# Side-chain choices in a minibinder for a glycoside hydrolase family 108 protein

The target is a glycoside hydrolase family 108 protein from Gammaproteobacteria, and the sequence shown may be a single domain of it. Its modelled binding site is a mostly helical surface that mixes nonpolar, polar and charged side chains.

Target sequence: MELFDFALALVLEHEGGYVNDPADPGGETYLGISARAHPDAWSNGRPSHEQVRSIYLNEYWLAADCSKLQPCVAVFLFDTAVNMGVRQAVQLLQRALRVKDDGIMGPVTRAAANKADPAHILPSFASERLAHYAALAGWQRFGRGWSTRTVKTAMASAKIEAEVAA

The starting design is a 71-residue minibinder that meets this surface mainly through its first two helices.

Starting sequence: LLVEAFDYFMEEFIKQGGYALAHAFADEFKNIFGDKIKAEGPKALKDFEKKYKKYKKIVEKKLKEEAKKKQ

Predicted structure:
């Protein structure tokens, strides 16, 4: 199983199934893919699983350069990017790495991410993600849910590194 | 609110058996949020310090137990 498929399975556990909320400006949503953002994917009804996979691969996994990162960073970065966007997720990674937080995945950020000790970088990245949520207006209402997702994803990311190291 | 989030994070890490991550997270959380917790008031700070000490002790004990079992 490729690392991307593992990371996608984790993300999809949190995105839910089909939703059509009239108050949602994105319109119909299936596995986190909205009809407004991806009208071609909805041209024949709900997107197929192949279409869903392709969107997540190209718009998040590859866009965040996850394929060039060590597994634990790649998985956690991908989940963060899906949750809040690639640029913001890269900024949080950069803050955890203590490099310039311009939101651009460049050679300096990649090198730092790949040199980082997983046992240190995962708690730091999770803490930065939590700090981001705590600054949002919705923190009082949604902070527990955001925190749960962060912890579960960090644990899953850490288990990959433990299995590889064994 | 931050102290409640810390409590929840530590409990989830411990429940999942992630003692090394919980140990590091407790330190990072204190480093990042210590000033914000202090700003919430002296009761929040006292509550956090009590929970921080409690969870560190639990996690350190579990790490020592895991190290012995790997022998």

All structures and outcomes here are computed rather than measured, with each substitution judged by how a model rates the predicted interface. Every trial makes one substitution in the binder, starting from the best design so far, and is compared with that design.

## Helix 1 and helix 2 at the nonpolar center

Q: In trial 1, what does L21D in helix 2 do?

A: Predicted affinity decreases, and L21 stays. The leucine rests against the target's P123 and M155, both nonpolar. The aspartate variant cannot be placed reliably, so its contacts are unknown, but a charged group is probably costly to bury on such a surface.

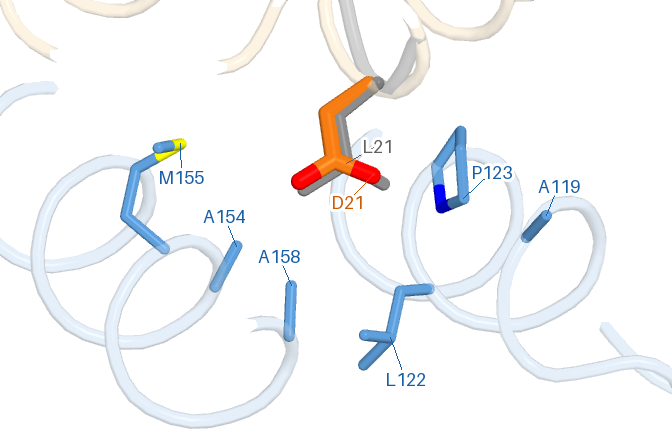
L21D, with the variant laid onto the earlier design's pose, shows the old side chain in gray, the new one in orange and target residues, including P123 and M155, in blue. Each close-up shows one of several predicted models, with close polar atoms joined by dashes; the discussion ignores those that don't recur across predictions.

Q: How does F13P in helix 1 fare in trial 2?

A: The prediction is about level, so F13 is retained. Its ring lies against the target's V151 and M155. Proline removes that ring and tends to disturb helices, yet no penalty appears. The variant's placement is too uncertain for contacts to explain why.

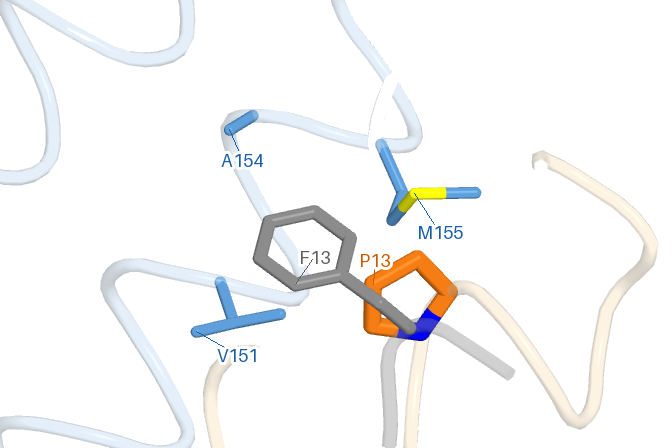
F13P is shown beside target residues V151, A154 and M155.

Q: Trial 3 shortens an acidic side chain in helix 2 with E28D. What follows?

A: The substitution is expected to enhance affinity and is carried forward. Glutamate touches the target's P123 and S124 and hydrogen-bonds to S124. Aspartate gives up that packing but bonds to both the side chain and the backbone of S124, suggesting that the shorter reach positions the acid better. In helix 1, the binder's E4 gains a hydrogen bond to target W139, Y8 meets target G143, and E11 forms a salt bridge with target R144.

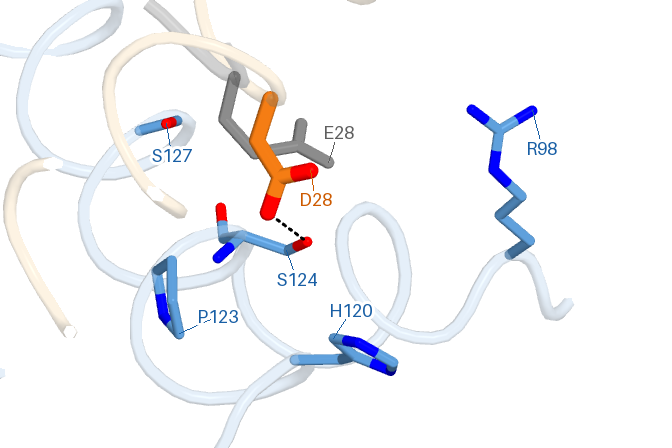
E28D appears with the target's P123, S124 and S127.

Q: What happens in trial 4, when F29Y adds a hydroxyl to a ring in helix 2?

A: The variant comes out far behind in the prediction and is set aside. Phenylalanine leans on the target's L130, whereas the tyrosine variant has no dependable modelled position. A polar hydroxyl may be unwelcome here, though there are no new contacts to check this against.

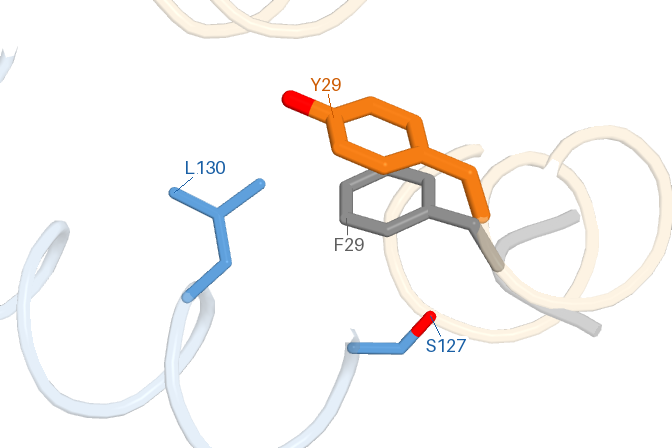
F29Y is drawn next to S127 and L130 of the target.

Q: Trial 5 trims a ring in helix 1 to a methyl group with F9A. What is the effect?

A: Predicted affinity increases greatly, and A9 joins D28 in the best design so far. Phenylalanine contacts the target's A126, L130, S147, T150 and V151, while alanine only grazes L130 and V151. Elsewhere, the binder's E4 settles against target W139, F25 against target A126 and I32 against target S124, although F29 leaves target L130. The large ring plausibly crowds the interface, so a well-connected residue can still be a poor fit.

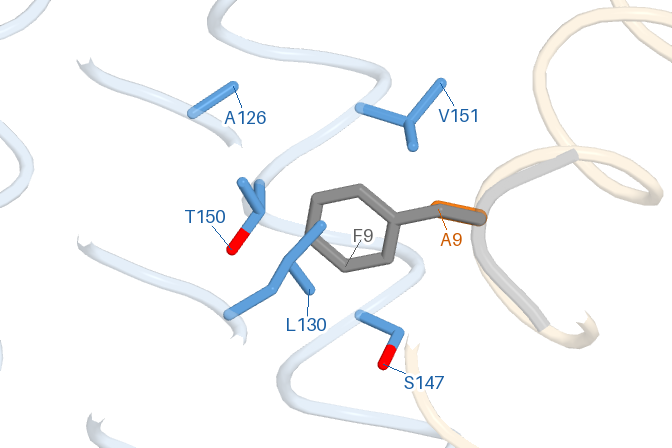
F9A is seen among target residues A126, L130, S147, T150 and V151.

## The binder's N-terminus and target W139

Q: In trial 6, how does the design respond to A5E in helix 1?

A: A5E is expected to reduce affinity sharply, so alanine remains. Its methyl group sits against the target's W139. Glutamate keeps that contact, reaches target A134 and hydrogen-bonds to target S147. The binder's D28 gains packing with target S124, but I32 loses it, and E4 loses its hydrogen bond to target W139. Fitting a larger, charged group here may cost more than the added contacts repay.

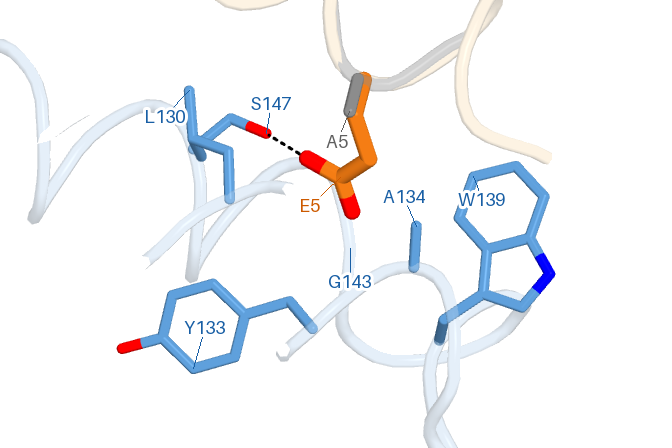
A5E is shown with the target's A134, W139 and S147.

Q: Does L1T, in the loop ahead of helix 1, alter the prediction in trial 7?

A: Predicted affinity is essentially unchanged, and L1 is kept. Leucine and threonine both just brush the target's A134 and W139, so the smaller, more polar side chain seems to have little packing to lose.

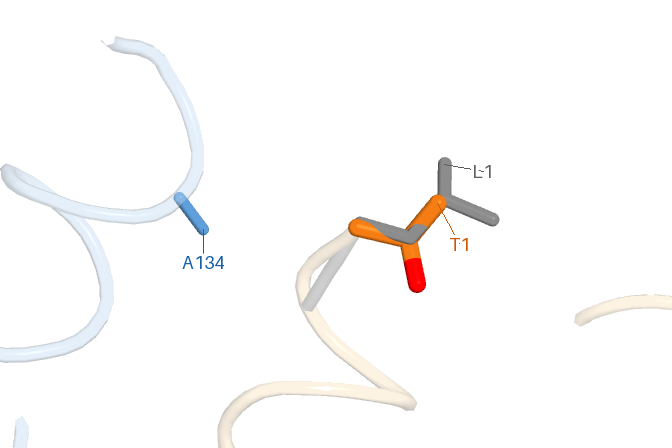
L1T appears near target residue A134.

## Helix 2 near target S124 and E128

Q: Trial 8 puts a positive charge into helix 2 with I32R. How does it compare?

A: It comes out ahead in the prediction, and R32 is carried forward. Isoleucine touches only the target's S124. Arginine lies along the target's A96, S124 and E128, hydrogen-bonds to S124 and the backbone of R95 and A96, and forms a salt bridge with E128. These interactions apparently outweigh the nearby positive charge of target R98.

The binder's N31 also gains a hydrogen bond to target R98. Its neighbor D28 trades a bond to the backbone of target S124 for one to target S127, while settling against S124.

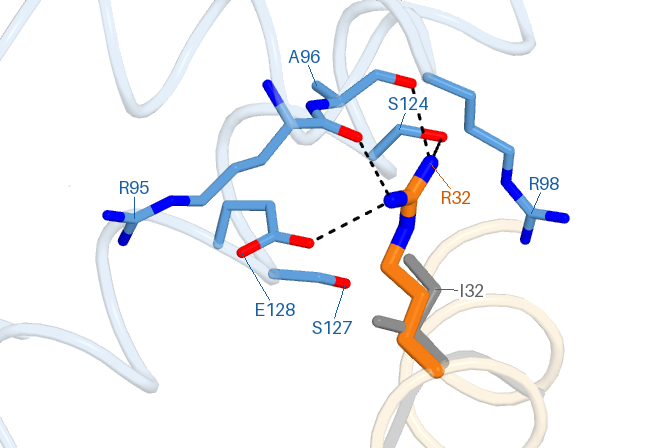
I32R is drawn amid the target's R95, A96, R98, S124 and E128.

Q: What does R32L do at the same position in trial 9?

A: Predicted affinity decreases, so arginine stays. Leucine makes only glancing contact with the target's R98, S127 and E128. Arginine's salt bridge and hydrogen bonds disappear, as does the bond from binder N31 to target R98. Together with isoleucine, this suggests that a nonpolar side chain leaves the polar groups of this patch unused.

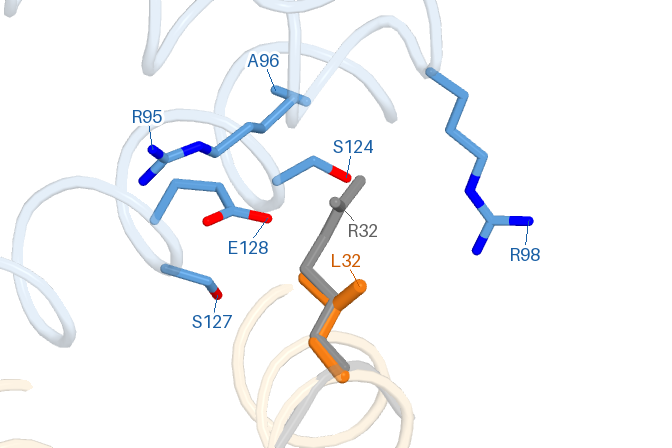
R32L is shown with target residues R98, S124, S127 and E128.

## Around target A134, S127 and P123

Q: Trial 10 places valine at the binder's N-terminus with L1V. What is the result?

A: The variant falls far behind in the prediction and is dropped. Valine sits more closely against the target's A134 and W139 than leucine, which only skims them. The contacts do not explain the loss, especially as similarly shaped threonine makes little difference.

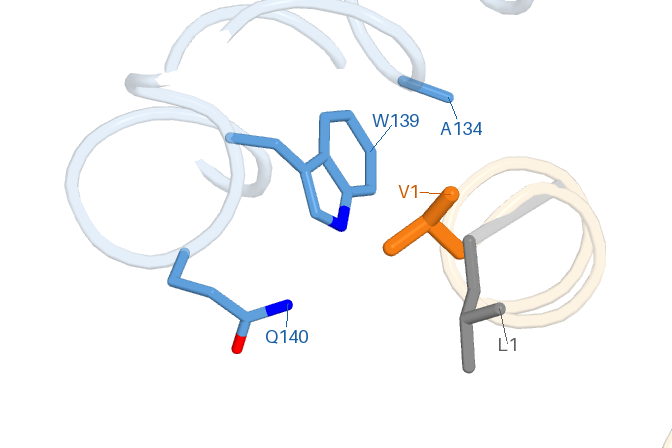
L1V appears beside the target's A134, W139 and Q140.

Q: In trial 11, what comes of exchanging a ring in helix 2 for a small polar group with F29S?

A: Predicted affinity decreases steeply, and F29 is retained. In the best design so far, its ring rests on the target's S127, and serine replaces that contact with a hydrogen bond to the same residue. The bond apparently cannot make up for the lost packing. Since tyrosine also fares badly, the position seems to prefer a bulky side chain without a polar group.

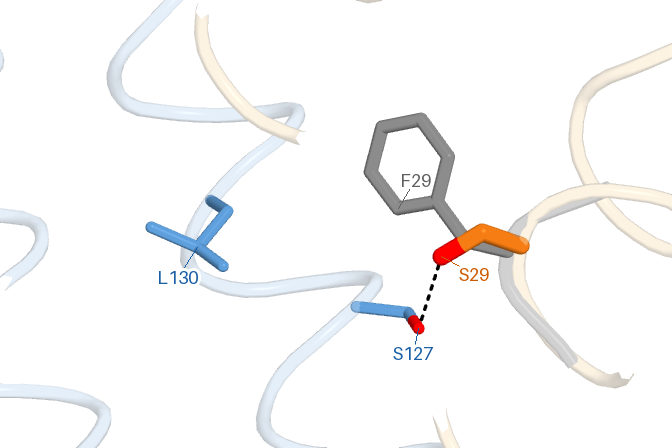
F29S is seen with S127 and L130 of the target.

Q: How does A24Y, which enlarges a side chain in helix 2, perform in trial 12?

A: It comes out about even in the prediction, leaving A24 in place. Alanine touches the target's P123, and tyrosine extends to H120 as well. The binder's F25 shifts from target A126 to P123, while R32 loses its packing against target E128. The gains and losses may cancel.

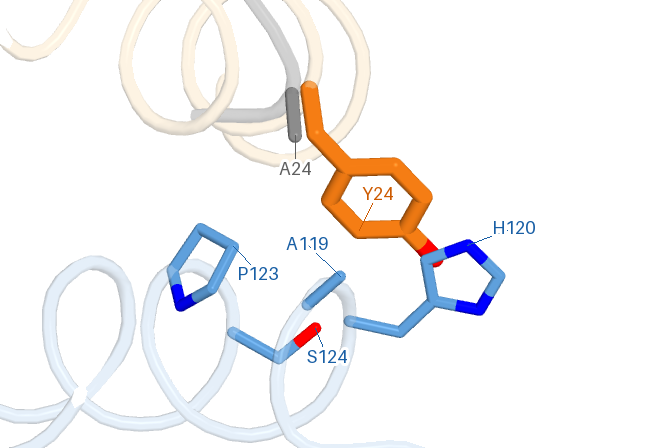
A24Y is drawn near target residues H120 and P123.

## Helix 1 beside target W139 and Q140

Q: Trial 13 makes a helix 1 position nonpolar with E4I. What happens?

A: This substitution is expected to reduce affinity and is not kept. Glutamate lies against the target's W139 and hydrogen-bonds to W139 and Q140. Isoleucine preserves the packing, but its side chain cannot form those bonds. Their loss is the likely cause, and closer contact between binder L1 and target A134 does not offset it.

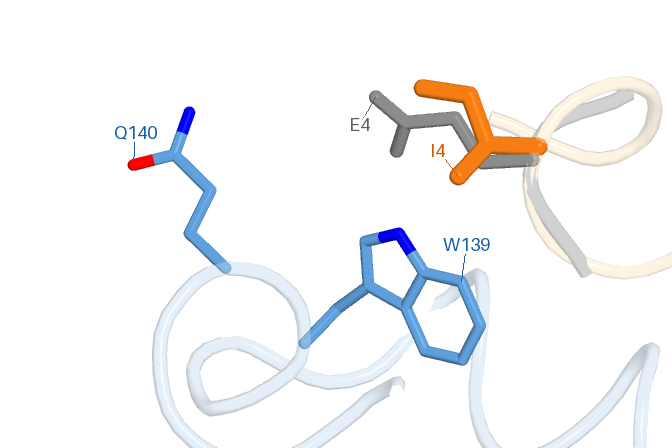
E4I is shown next to the target's W139 and Q140.

Q: What about an uncharged amide at that position, E4N, in trial 14?

A: Predicted affinity holds about steady, and E4 remains. Asparagine loses the bond to target Q140 but keeps both the packing and a hydrogen bond with target W139. The binder's L1 also draws closer to target A134 and W139. The comparison suggests that bonding to W139 matters more than the negative charge.

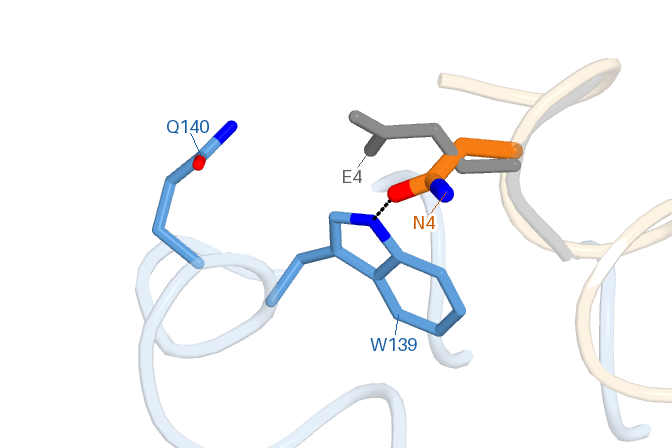
E4N appears with target residues W139 and Q140.

## Helix 1 along target V151

Q: In trial 15, how does F13L compare with the aromatic original?

A: The two are roughly tied in the prediction, so F13 stays. Leucine covers the same target residues, V151 and M155, and the binder's L21 picks up contact with target A154. This nonpolar patch does not appear to require a ring.

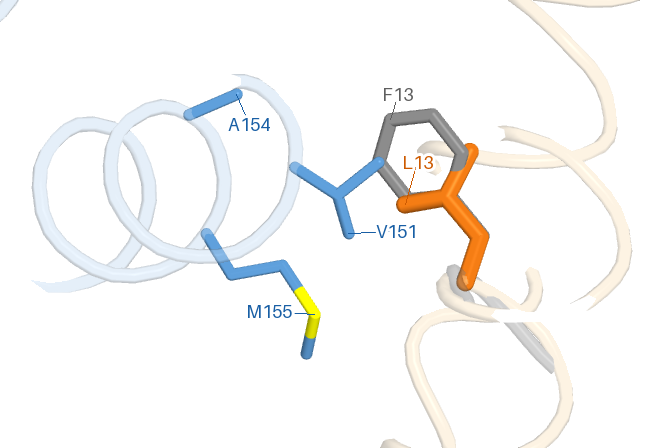
F13L is drawn alongside the target's V151, A154 and M155.

Q: Trial 16 removes a charge at the neighboring position with E12T. What is the outcome?

A: Little change in affinity is expected, and E12 is kept. Glutamate and threonine both lie against the target's T148 and V151. Glutamate has no salt bridge to lose here, and threonine probably supplies a comparable surface.

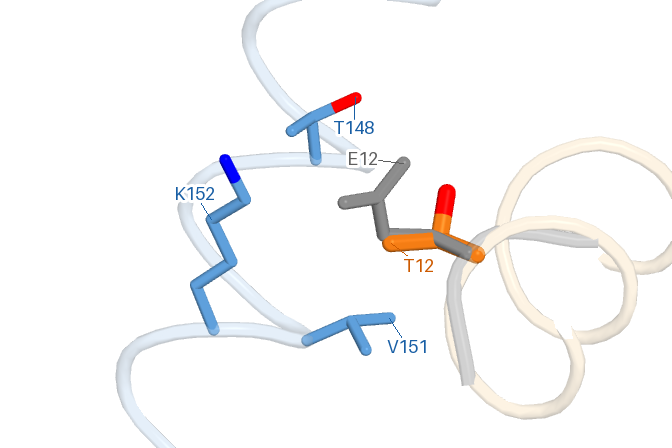
E12T is seen near target residues T148, V151 and K152.

Q: What does the larger ring of F13W do in trial 17?

A: Predicted affinity stays much the same, and the substitution is not adopted. Tryptophan retains phenylalanine's contacts with target V151 and M155 and adds A154, while the binder's Q16 reaches target K152. There seems to be room for extra bulk, but no clear reward for it.

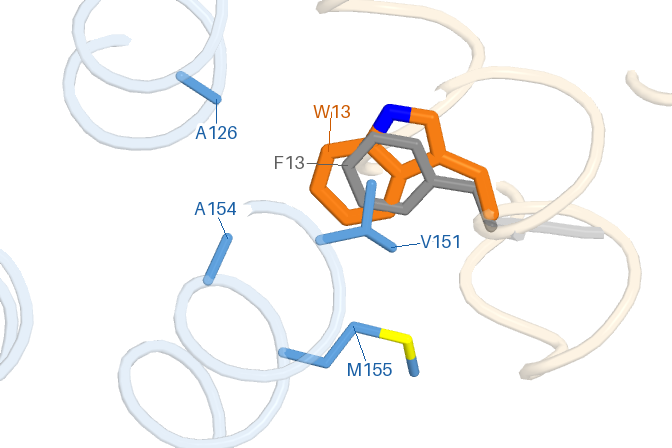
F13W is shown among the target's A126, V151, A154 and M155.

## The flanks at target H120 and W139

Q: Trial 18 introduces an amide into helix 2 with A24Q. How does it fare?

A: The prediction hardly moves, so alanine stays. Glutamine keeps the contact with target P123 and both touches and hydrogen-bonds to target H120. The binder's L1 moves against target W139, D28 swaps its bond to target S127 for one to the S124 backbone, and R32 loses packing with target E128. As with tyrosine, reaching H120 brings no evident net benefit.

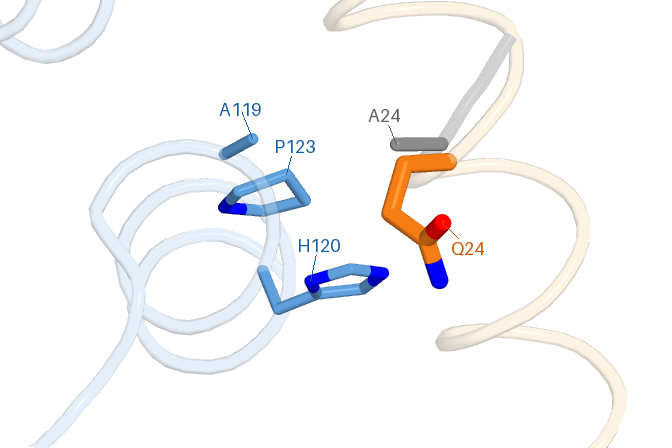
A24Q appears beside target residues A119, H120 and P123.

Q: In trial 19, what follows when E4Y sets an aromatic ring in helix 1 beside the target's W139?

A: The variant comes out behind in the prediction, and E4 is retained. Tyrosine rests against target W139 but makes neither of glutamate's hydrogen bonds to W139 and Q140. As with isoleucine, packing alone seems insufficient at this position.

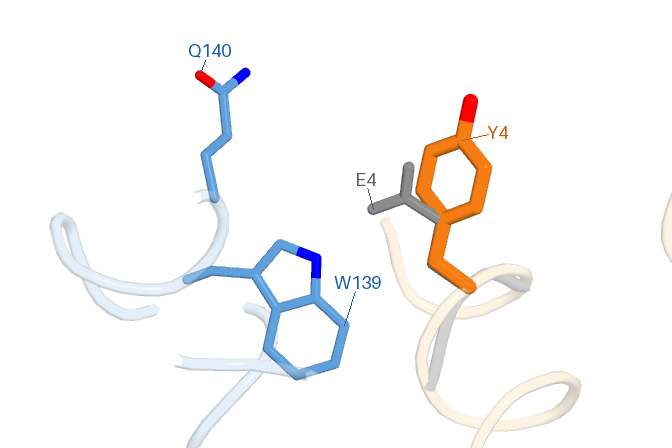
E4Y is drawn with W139 and Q140 of the target.

## The whole interface

The best design overall carries E28D, F9A and I32R. It comes out far ahead of the starting design in the prediction, and its interface is modelled with confidence.

Final sequence: LLVEAFDYAMEEFIKQGGYALAHAFADDFKNRFGDKIKAEGPKALKDFEKKYKKYKKIVEKKLKEEAKKKQ

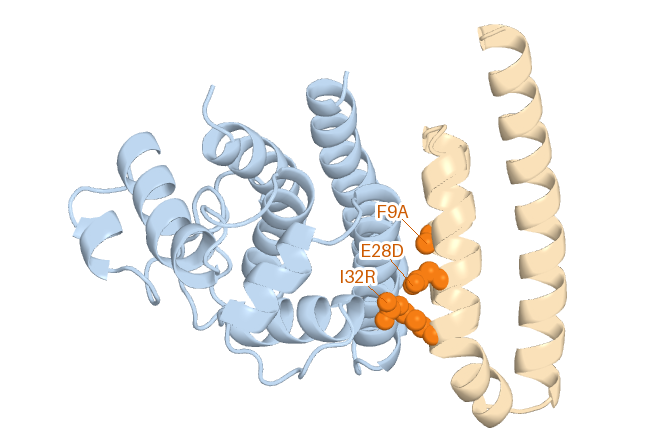
The whole final complex is shown with the target in pale blue, the binder in pale orange and the side chains that differ from the start as orange spheres.

The predictions favor a nonpolar center with carefully sized side chains. On helix 1, that means alanine at binder position 5, against target W139, and at position 9, near target L130 and V151. On helix 2, it means leucine at 21, against target P123 and M155, and phenylalanine at 29, against target S127.

Around that center, they favor polar side chains that reach specific partners. Binder position 4 suits glutamate or asparagine bonded to target W139, position 28 suits a short aspartate bonded to target S124 and S127, and position 32 suits arginine reaching target E128 and the backbone of R95 and A96. Binder positions 12, 13 and 24 tolerate the substitutions tried without a clear gain, although the structure with proline at 13 is uncertain.

The choices that the predictions disfavor in the binder are an acid at 5 or 21, a bulky phenylalanine at 9, tyrosine or serine at 29, and side chains that give up the hydrogen bonds at 4 or 32. Valine at position 1 is also strongly disfavored, for reasons the contacts leave open.